The target is a post-transcriptional regulator from Enterococcaceae.

Target sequence: MTWLQRLYLKRELREKCQSFHRLGYVAVDEKELWNYLATYRWKHHPISSLKARKEDISQIKPNDFFDYEQLIAQTTNFSFQNRQDIEDLL

Starting nanobody, numbered sequentially along the chain: QVQLVETGGGSVQAGDSLTLSCAASERISSFLIMGWYRQVPGKEREPVAALNLPLDSLNYADSVEGRFTISRDNAKNTMYLRMSSLKPEDTAVYYCAALKPDDGGDPTEYWGQGTQVTVSS

In silico complex, binder last:
């Protein structure tokens, strides 16, 4: 996605971030939401249209984002424990 | 169908100023965003400056902020990049780009052919 295309989505991302802040989720910022979209949400449900991406940003719910954050935290811990288990067996 | 034509490139010395022009085949008000990229041979194109037309807002890459100014002349269908305090590191091919809404479709991005800017020590 080009820089101009990212700027096209920037207003919708900022408005979503502000909506999370109004709901009390003050630690969420635009960079974290963008990382969520680019590395997880749009990876699992590919959307190539800029208009559809803009609409999808508007549809993000707090649980969608925090379920991702919890999954990443659990996956990181699981991978670390699996390495230690393998080393114990060797 | 949108055509963008860059002009104003050339060779200058460090510390000089240069203004690039991007002439569009349509009114500037028909675009969502217009902007400039640059490319050094062997590297990817990088952002320089952009004008978000609905928001009336400007964006600059950190490396050019305070030195470059993007502007427009609606009567001439032309966007400008005024480059001041030029450095050898600003040497690149400069590309104009514009994002245009389509009738009910997804916005389309258009590119110019590029203009060379060379800054000597």
């Amino acid at each position: 996605m080009t820089w101009l295309q990212r700027l096209y989505l920037k207003r919708e991302l900022r408005e979503k971030c502000q909506s999370f802040h109004r709901l009390g989720y003050v630690a969420v910022d635009e960079k974290e939401l963008w990382n969520y979209l680019a590395t997880y949400r749009w990876k699992h449900h590919p959307i190539s249209s800029l208009k559809a991406r803009k609409e999808d940003i508007s549809q993000i719910k707090p649980n969608d984002f925090f379920d991702y954050e919890q999954l990443i935290a659990q996956t990181t811990n699981f991978s670390f424990q699996n390495r230690q288990d393998i080393e114990d067996l060797l | 169908q949108v055509q963008l034509v860059e002009t104003g490139g050339g060779s200058v010395q460090a510390g000089d100023s240069l203004t690039l022009s991007c002439a569009a085949s349509e009114r500037i008000s028909s675009f969502l965003i217009m902007g400039w990229y640059r490319q050094v041979p062997g590297k990817e194109r990088e952002p320089v400056a952009a004008l978000n037309l609905p928001l009336d807002s400007l964006n600059y890459a950190d490396s050019v902020e305070g030195r470059f100014t993007i502007s427009r002349d609606n009567a001439k269908n032309t966007m400008y990049l005024r480059m001041s305090s030029l450095k050898p590191e600003d040497t690149a091919v400069y590309y104009c780009a514009a994002l245009k809404p389509d009738d009910g479709g997804d916005p389309t991005e258009y590119w110019g052919q590029g203009t060379q800017v060379t800054v000597s020590s």

Every structure and binding outcome here comes from a computational prediction, not a measurement.

Problem: Classify the predicted effect on affinity of leucine in place of the binder's Ala50 (CDR2), together with isoleucine in place of Glu109 (CDR3): enhancing, neutral or detrimental?

Solution: Strongly detrimental. In the starting design, our first baseline, Ala50 rests against target Trp3, while Glu109 hydrogen-bonds to target Thr2 and touches Leu4. Isoleucine cannot make that side-chain bond, and leucine may crowd Trp3. The variant cannot be placed reliably, and neither edit can be singled out.

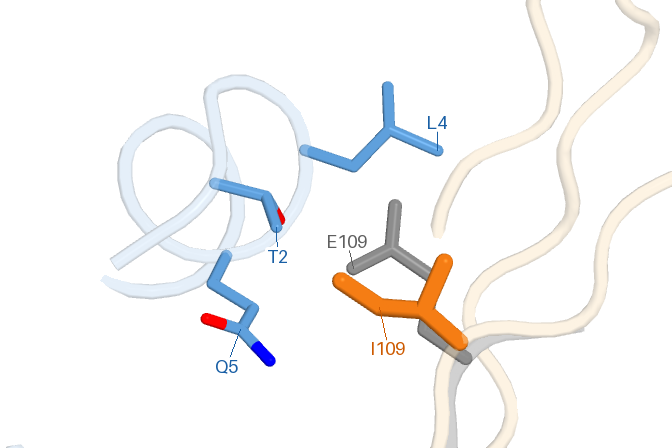
Isoleucine in place of Glu109, laid onto the earlier pose near target Thr2, Leu4 and Gln5, with the old side chain gray, the new one orange and the target blue. Dashes in these pictures mark polar contacts in a single prediction; the text counts only contacts that most of the models share.

Problem: Does glutamate in place of the binder's Asp102 (CDR3) gain or lose predicted affinity?

Solution: Neither. Both acids only graze target Lys51, so the extra length adds no real contact. The baseline stands.

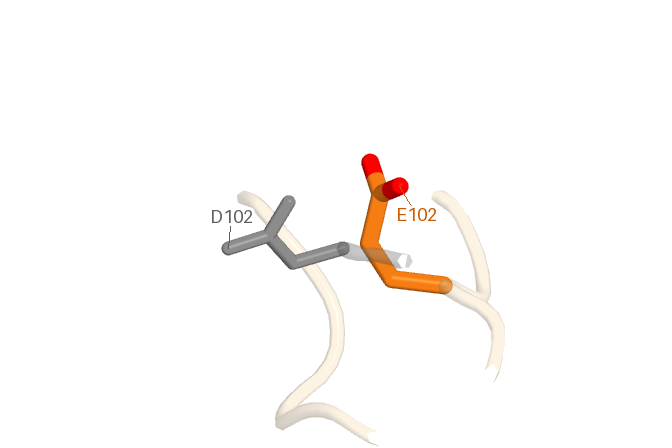
Glutamate in place of Asp102, with no target residue close enough to draw.

Problem: With tryptophan in place of the binder's Asn59 (CDR2), is the variant predicted to bind more strongly or more weakly?

Solution: Far more weakly. Asn59 lies against target Trp3 and Leu7, where a large indole ring probably cannot fit. No reliable binding arrangement emerges, and the edit is dropped.

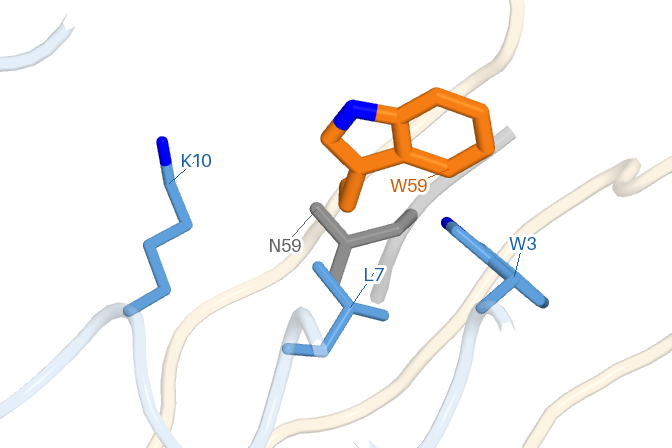
Tryptophan in place of Asn59, near target Trp3, Leu7 and Lys10.

Problem: Tell me if phenylalanine in place of the binder's Ala97 (CDR3) compromises predicted binding.

Solution: Yes, severely. Ala97 just brushes target Leu4, but that need not mean there is space to fill. The variant has no dependable pose, perhaps because the ring displaces Leu4. Alanine stays.

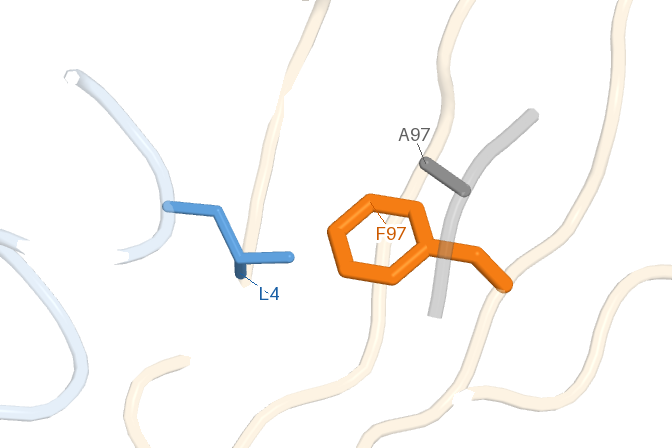
Phenylalanine in place of Ala97, beside target Leu4.

Problem: Classify the predicted effect of aspartate in place of the binder's Gly105 (CDR3): enhancing, neutral or detrimental?

Solution: Neutral. Glycine and aspartate each make only marginal contact with target Lys51, and the added charge forms no salt bridge. The baseline is unchanged.

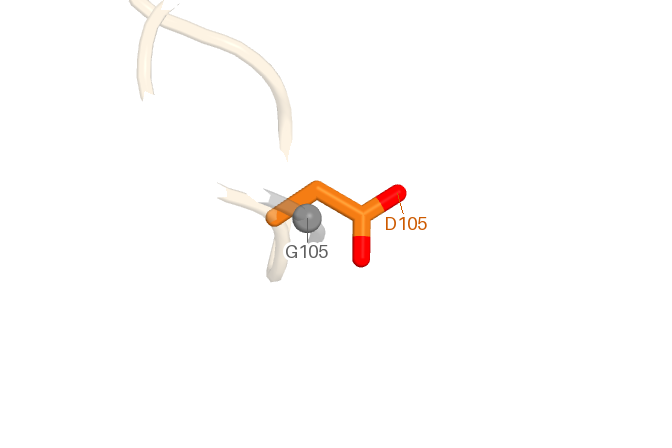
Aspartate in place of Gly105, with no target residue within drawing range.

Problem: Explain whether isoleucine in place of the binder's Leu55 (CDR2) gains or loses predicted affinity.

Solution: Neither; it is conserved. Leucine leans on target Arg11, whereas isoleucine hardly reaches it, suggesting that this contact contributes little in the present baseline. Leucine stays.

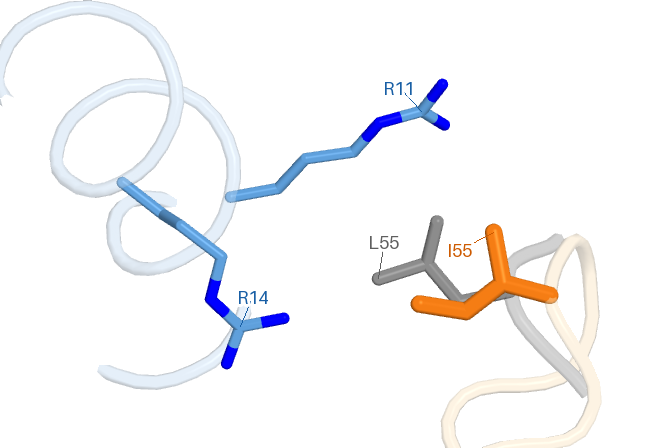
Isoleucine in place of Leu55, near target Arg11 and Arg14.

Problem: Which better describes the variant with tyrosine in place of the binder's Asn52 (CDR2): a stronger predicted binder or a weaker one?

Solution: Neither; it is about equivalent. Asparagine skims target Leu7, while tyrosine settles against Arg11. The new contact brings no net gain, and the edit is not kept.

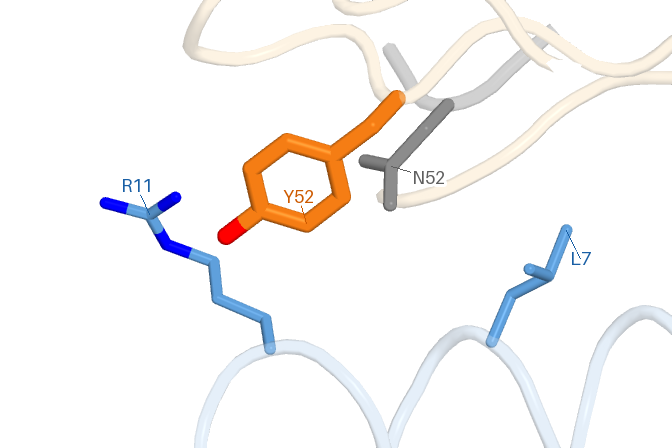
Tyrosine in place of Asn52, with target Leu7 and Arg11.

Problem: Tell me if tyrosine in place of the binder's Gly35 (CDR1) compromises predicted binding.

Solution: Yes, badly. Gly35 lightly touches target Leu4, and its lack of a side chain probably leaves the room that leucine needs. With tyrosine, the model finds no convincing complex. Glycine stays.

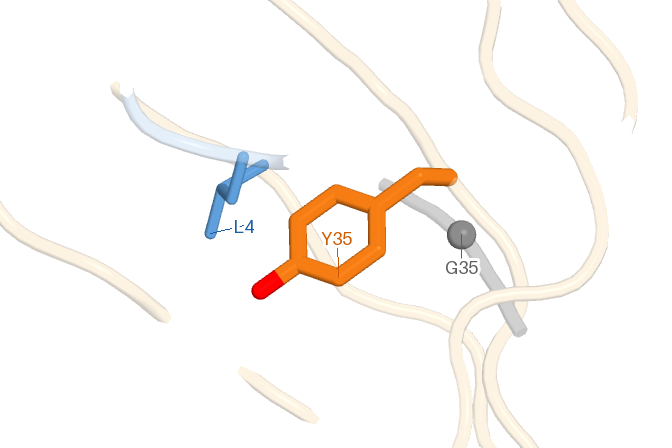
Tyrosine in place of Gly35, beside target Leu4.

Problem: Classify the predicted effect of arginine in place of the binder's Ala50: enhancing, neutral or detrimental?

Solution: Strongly detrimental. Alanine meets target Trp3 in a hydrophobic patch, where a long, charged side chain would probably be costly to bury. The variant's placement is uncertain, and the baseline holds.

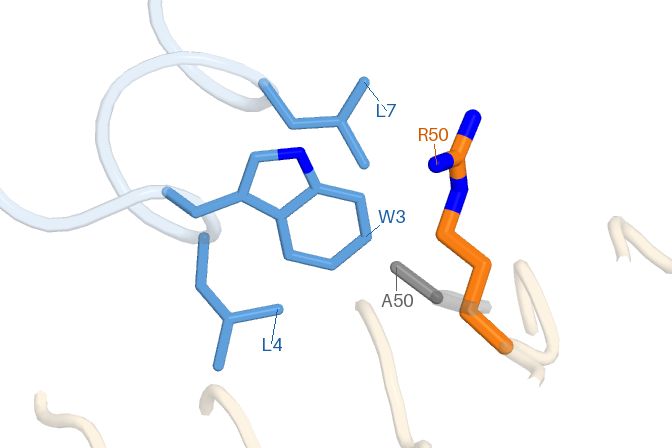
Arginine in place of Ala50, near target Trp3, Leu4 and Leu7.

Problem: Does leucine in place of the binder's Pro54 (CDR2) gain or lose predicted affinity?

Solution: It gains. Proline has no consistent contact with the target, but leucine reaches the ring of target Tyr8, and binder Leu55 now also meets target Lys10. Covering more nonpolar surface plausibly explains the gain. This variant becomes the baseline.

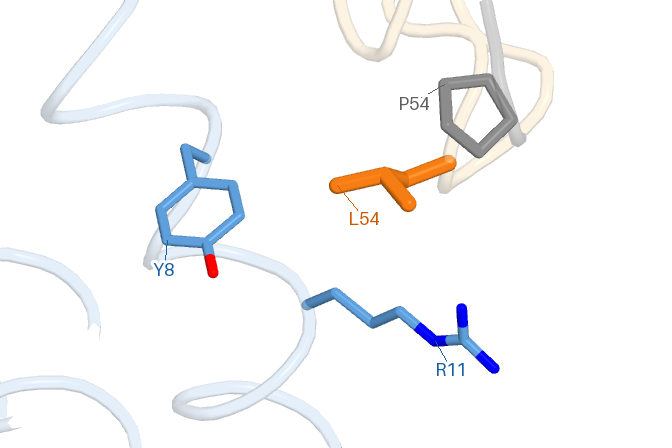
Leucine in place of Pro54, with target Tyr8 and Arg11.

Problem: With valine in place of the binder's Ile33 (CDR1) and glutamate in place of Pro101 (CDR3), is the predicted binding stronger or weaker?

Solution: Stronger. Valine keeps isoleucine's contacts with target Leu4, Leu7 and Tyr8. Glutamate forms a salt bridge with target Lys51, where proline had no lasting contact. Binder Leu99 also gains target Leu50, while binder Pro107 loses Lys51. The salt bridge is an appealing explanation, but neither edit is tested alone. Both enter the baseline.

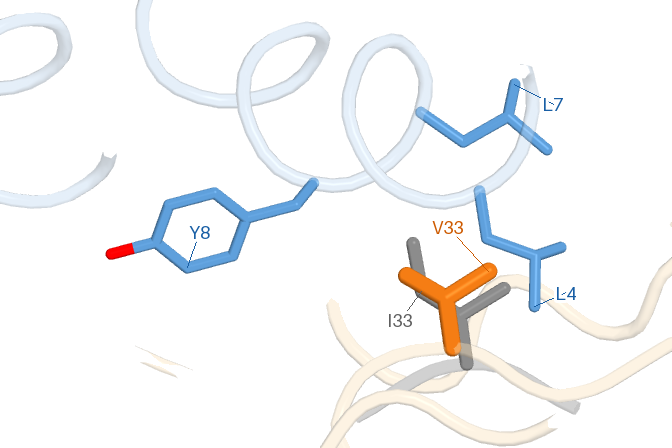
Valine in place of Ile33, among target Leu4, Leu7 and Tyr8.

Problem: Tell me if phenylalanine in place of the binder's Ala50 compromises predicted binding.

Solution: No, it is intact. The ring extends alanine's contact with target Trp3 to Leu4 and Leu7. Binder Leu99 gains target Leu4, and Glu109 hydrogen-bonds to target Gln5. However, binder Tyr37 stops packing against Trp3, and Asn59 loses Trp3 and Leu7. Gains and losses seem to cancel, so alanine stays. Size alone evidently does not rule out a residue here, at least in this baseline.

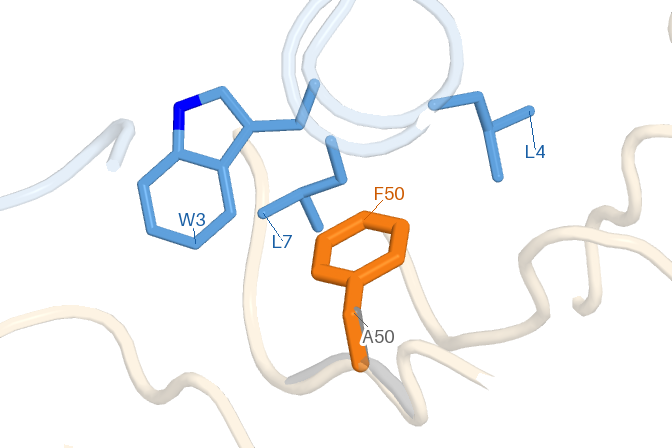
Phenylalanine in place of Ala50, with the old binder laid onto the new pose near target Trp3, Leu4 and Leu7.

Problem: Classify the predicted effect of leucine in place of the binder's Asn52: enhancing, neutral or detrimental?

Solution: Detrimental. Asn52 now hydrogen-bonds to the backbone of target Leu7. Leucine trades that bond for packing against Leu7 and Lys10, and binder Leu55 loses Lys10. The bond probably matters; tyrosine was tolerated in a baseline that lacked it. Asparagine stays.

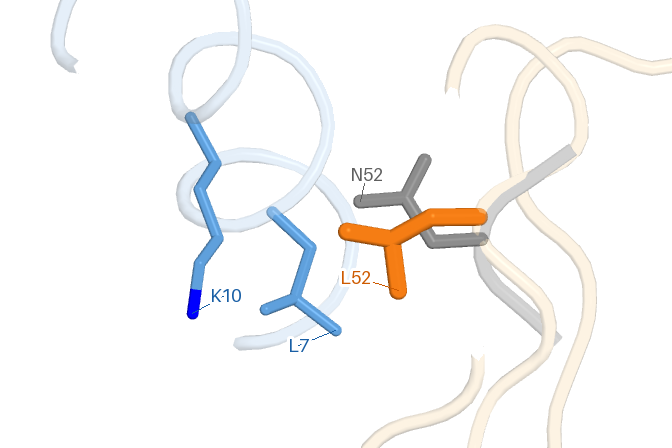
Leucine in place of Asn52, with target Leu7 and Lys10.

Problem: Explain whether tyrosine in place of the binder's Leu55 gains or loses predicted affinity.

Solution: It loses affinity. Leucine lies along target Lys10 and Arg11. Tyrosine keeps Arg11 and hydrogen-bonds to target Glu15, but gives up Lys10. A hydrogen bond that competes with water may not repay the lost packing. The edit is dropped.

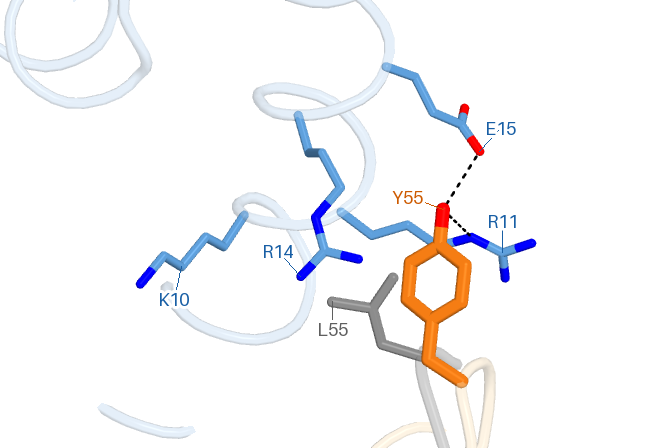
Tyrosine in place of Leu55, near target Lys10, Arg11, Arg14 and Glu15.

Problem: Which better describes the variant with isoleucine in place of the binder's Leu54: a stronger predicted binder or a weaker one?

Solution: A stronger one. Isoleucine retains leucine's contact with target Tyr8 and adds Arg11. Branching nearer the backbone seems to fit better between the ring and arginine's hydrocarbon stem. This is the new baseline.

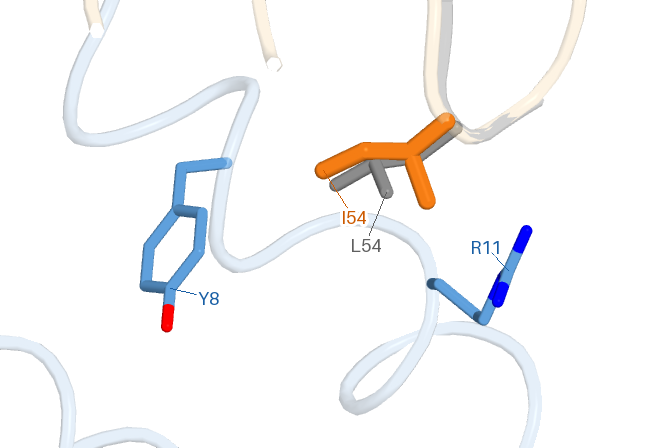
Isoleucine in place of Leu54, with target Tyr8 and Arg11.

Problem: Tell me if tyrosine in place of the binder's Ala98, together with glutamate in place of Asp106 (both CDR3), compromises predicted binding.

Solution: Yes. Tyrosine, like alanine, scarcely meets target Leu4. Glutamate keeps aspartate's hydrogen bonds to target Ser49 and the backbone of Leu50 and Lys51, but no longer packs against Leu50. Binder Leu99 swaps target Leu50 for Leu4, and Glu101 loses Lys51, salt bridge included. The loop seems to shift, though either edit could be responsible. Neither is kept.

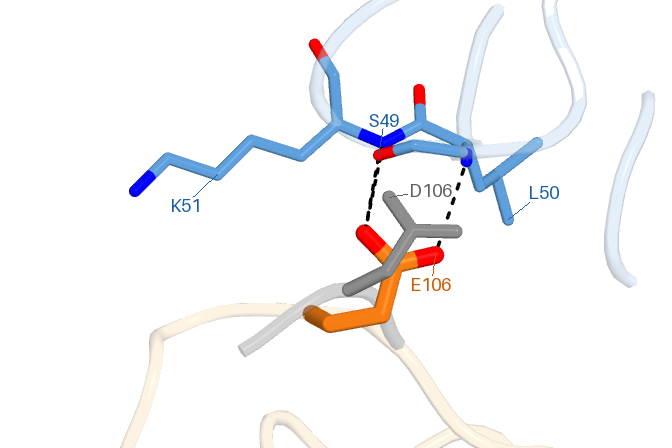
Glutamate in place of Asp106, with the old binder laid onto the new pose near target Ser49, Leu50 and Lys51.

Problem: Classify the predicted effect of aspartate in place of the binder's Gly105 in the current baseline: enhancing, neutral or detrimental?

Solution: Neutral again. The glycine backbone now hydrogen-bonds to target Lys51, while aspartate only grazes that residue, so the bond appears dispensable. The baseline stands.

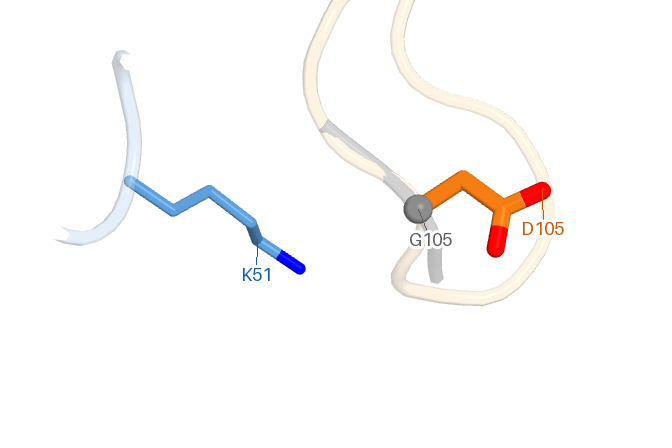
Aspartate in place of Gly105, near target Lys51.

Problem: Does tryptophan in place of the binder's Gly104 (CDR3) gain or lose predicted affinity?

Solution: It loses affinity. Glycine's backbone hydrogen bond to target Lys51 gives way to a glancing contact. Once more, binder Leu99 moves from target Leu50 to Leu4, and Glu101 loses its packing and salt bridge with Lys51. The loop may need glycine's flexibility here, and the edit is dropped.

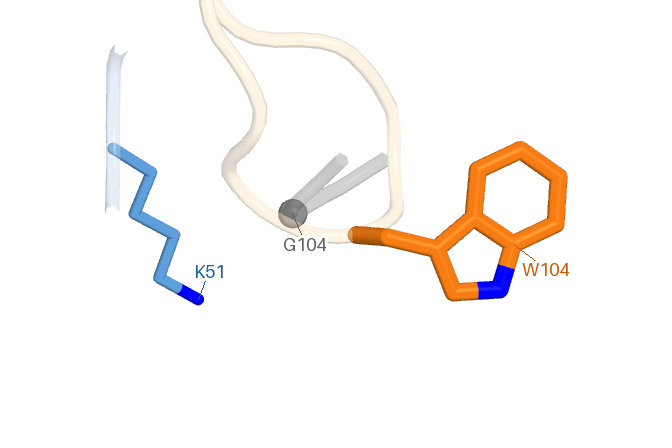
Tryptophan in place of Gly104, near target Lys51.

The best design carries valine in place of Ile33, isoleucine in place of Pro54 and glutamate in place of Pro101. Its interface is modelled with confidence, and its predicted binding is far better than the starting nanobody's.

Final sequence: QVQLVETGGGSVQAGDSLTLSCAASERISSFLVMGWYRQVPGKEREPVAALNLILDSLNYADSVEGRFTISRDNAKNTMYLRMSSLKPEDTAVYYCAALKEDDGGDPTEYWGQGTQVTVSS

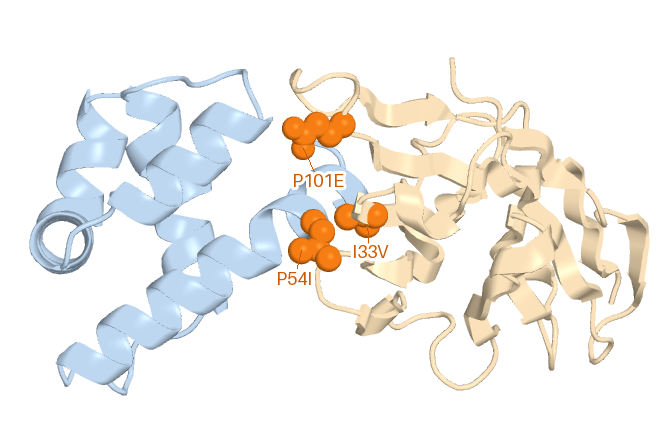
The final complex, with the target pale blue, the binder pale orange and the side chains that differ from the start as orange spheres.

The predictions favor a close, mostly hydrophobic fit around the target's helical Trp3, Leu4, Leu7 and Tyr8. The binder supplies it through Leu32, Val33, Pro47, Ala50, Asn59, Leu99, Pro107 and Tyr37, which also hydrogen-bonds to the target backbone. Binder positions 35 and 97 should stay small, and tryptophan at 59 is best avoided. Position 50 accepts alanine or phenylalanine, while arginine fares poorly.

Toward target Tyr8, Lys10 and Arg11, the predictions favor branched aliphatic residues: isoleucine at binder position 54 and leucine rather than tyrosine at 55. Asn52 is worth keeping for its hydrogen bond to the backbone of target Leu7.

Around target Ser49, Leu50 and Lys51, the favored binder has Asp106 for hydrogen bonds, Glu101 for a salt bridge and glycine at 104, while Glu109 hydrogen-bonds to target Thr2. Lengthening the acid at 102 or adding one at 105 brings no predicted benefit. Avoid CDR3 edits that pull Glu101 away from target Lys51 and Leu99 away from target Leu50, a pattern that accompanies weaker predicted binding.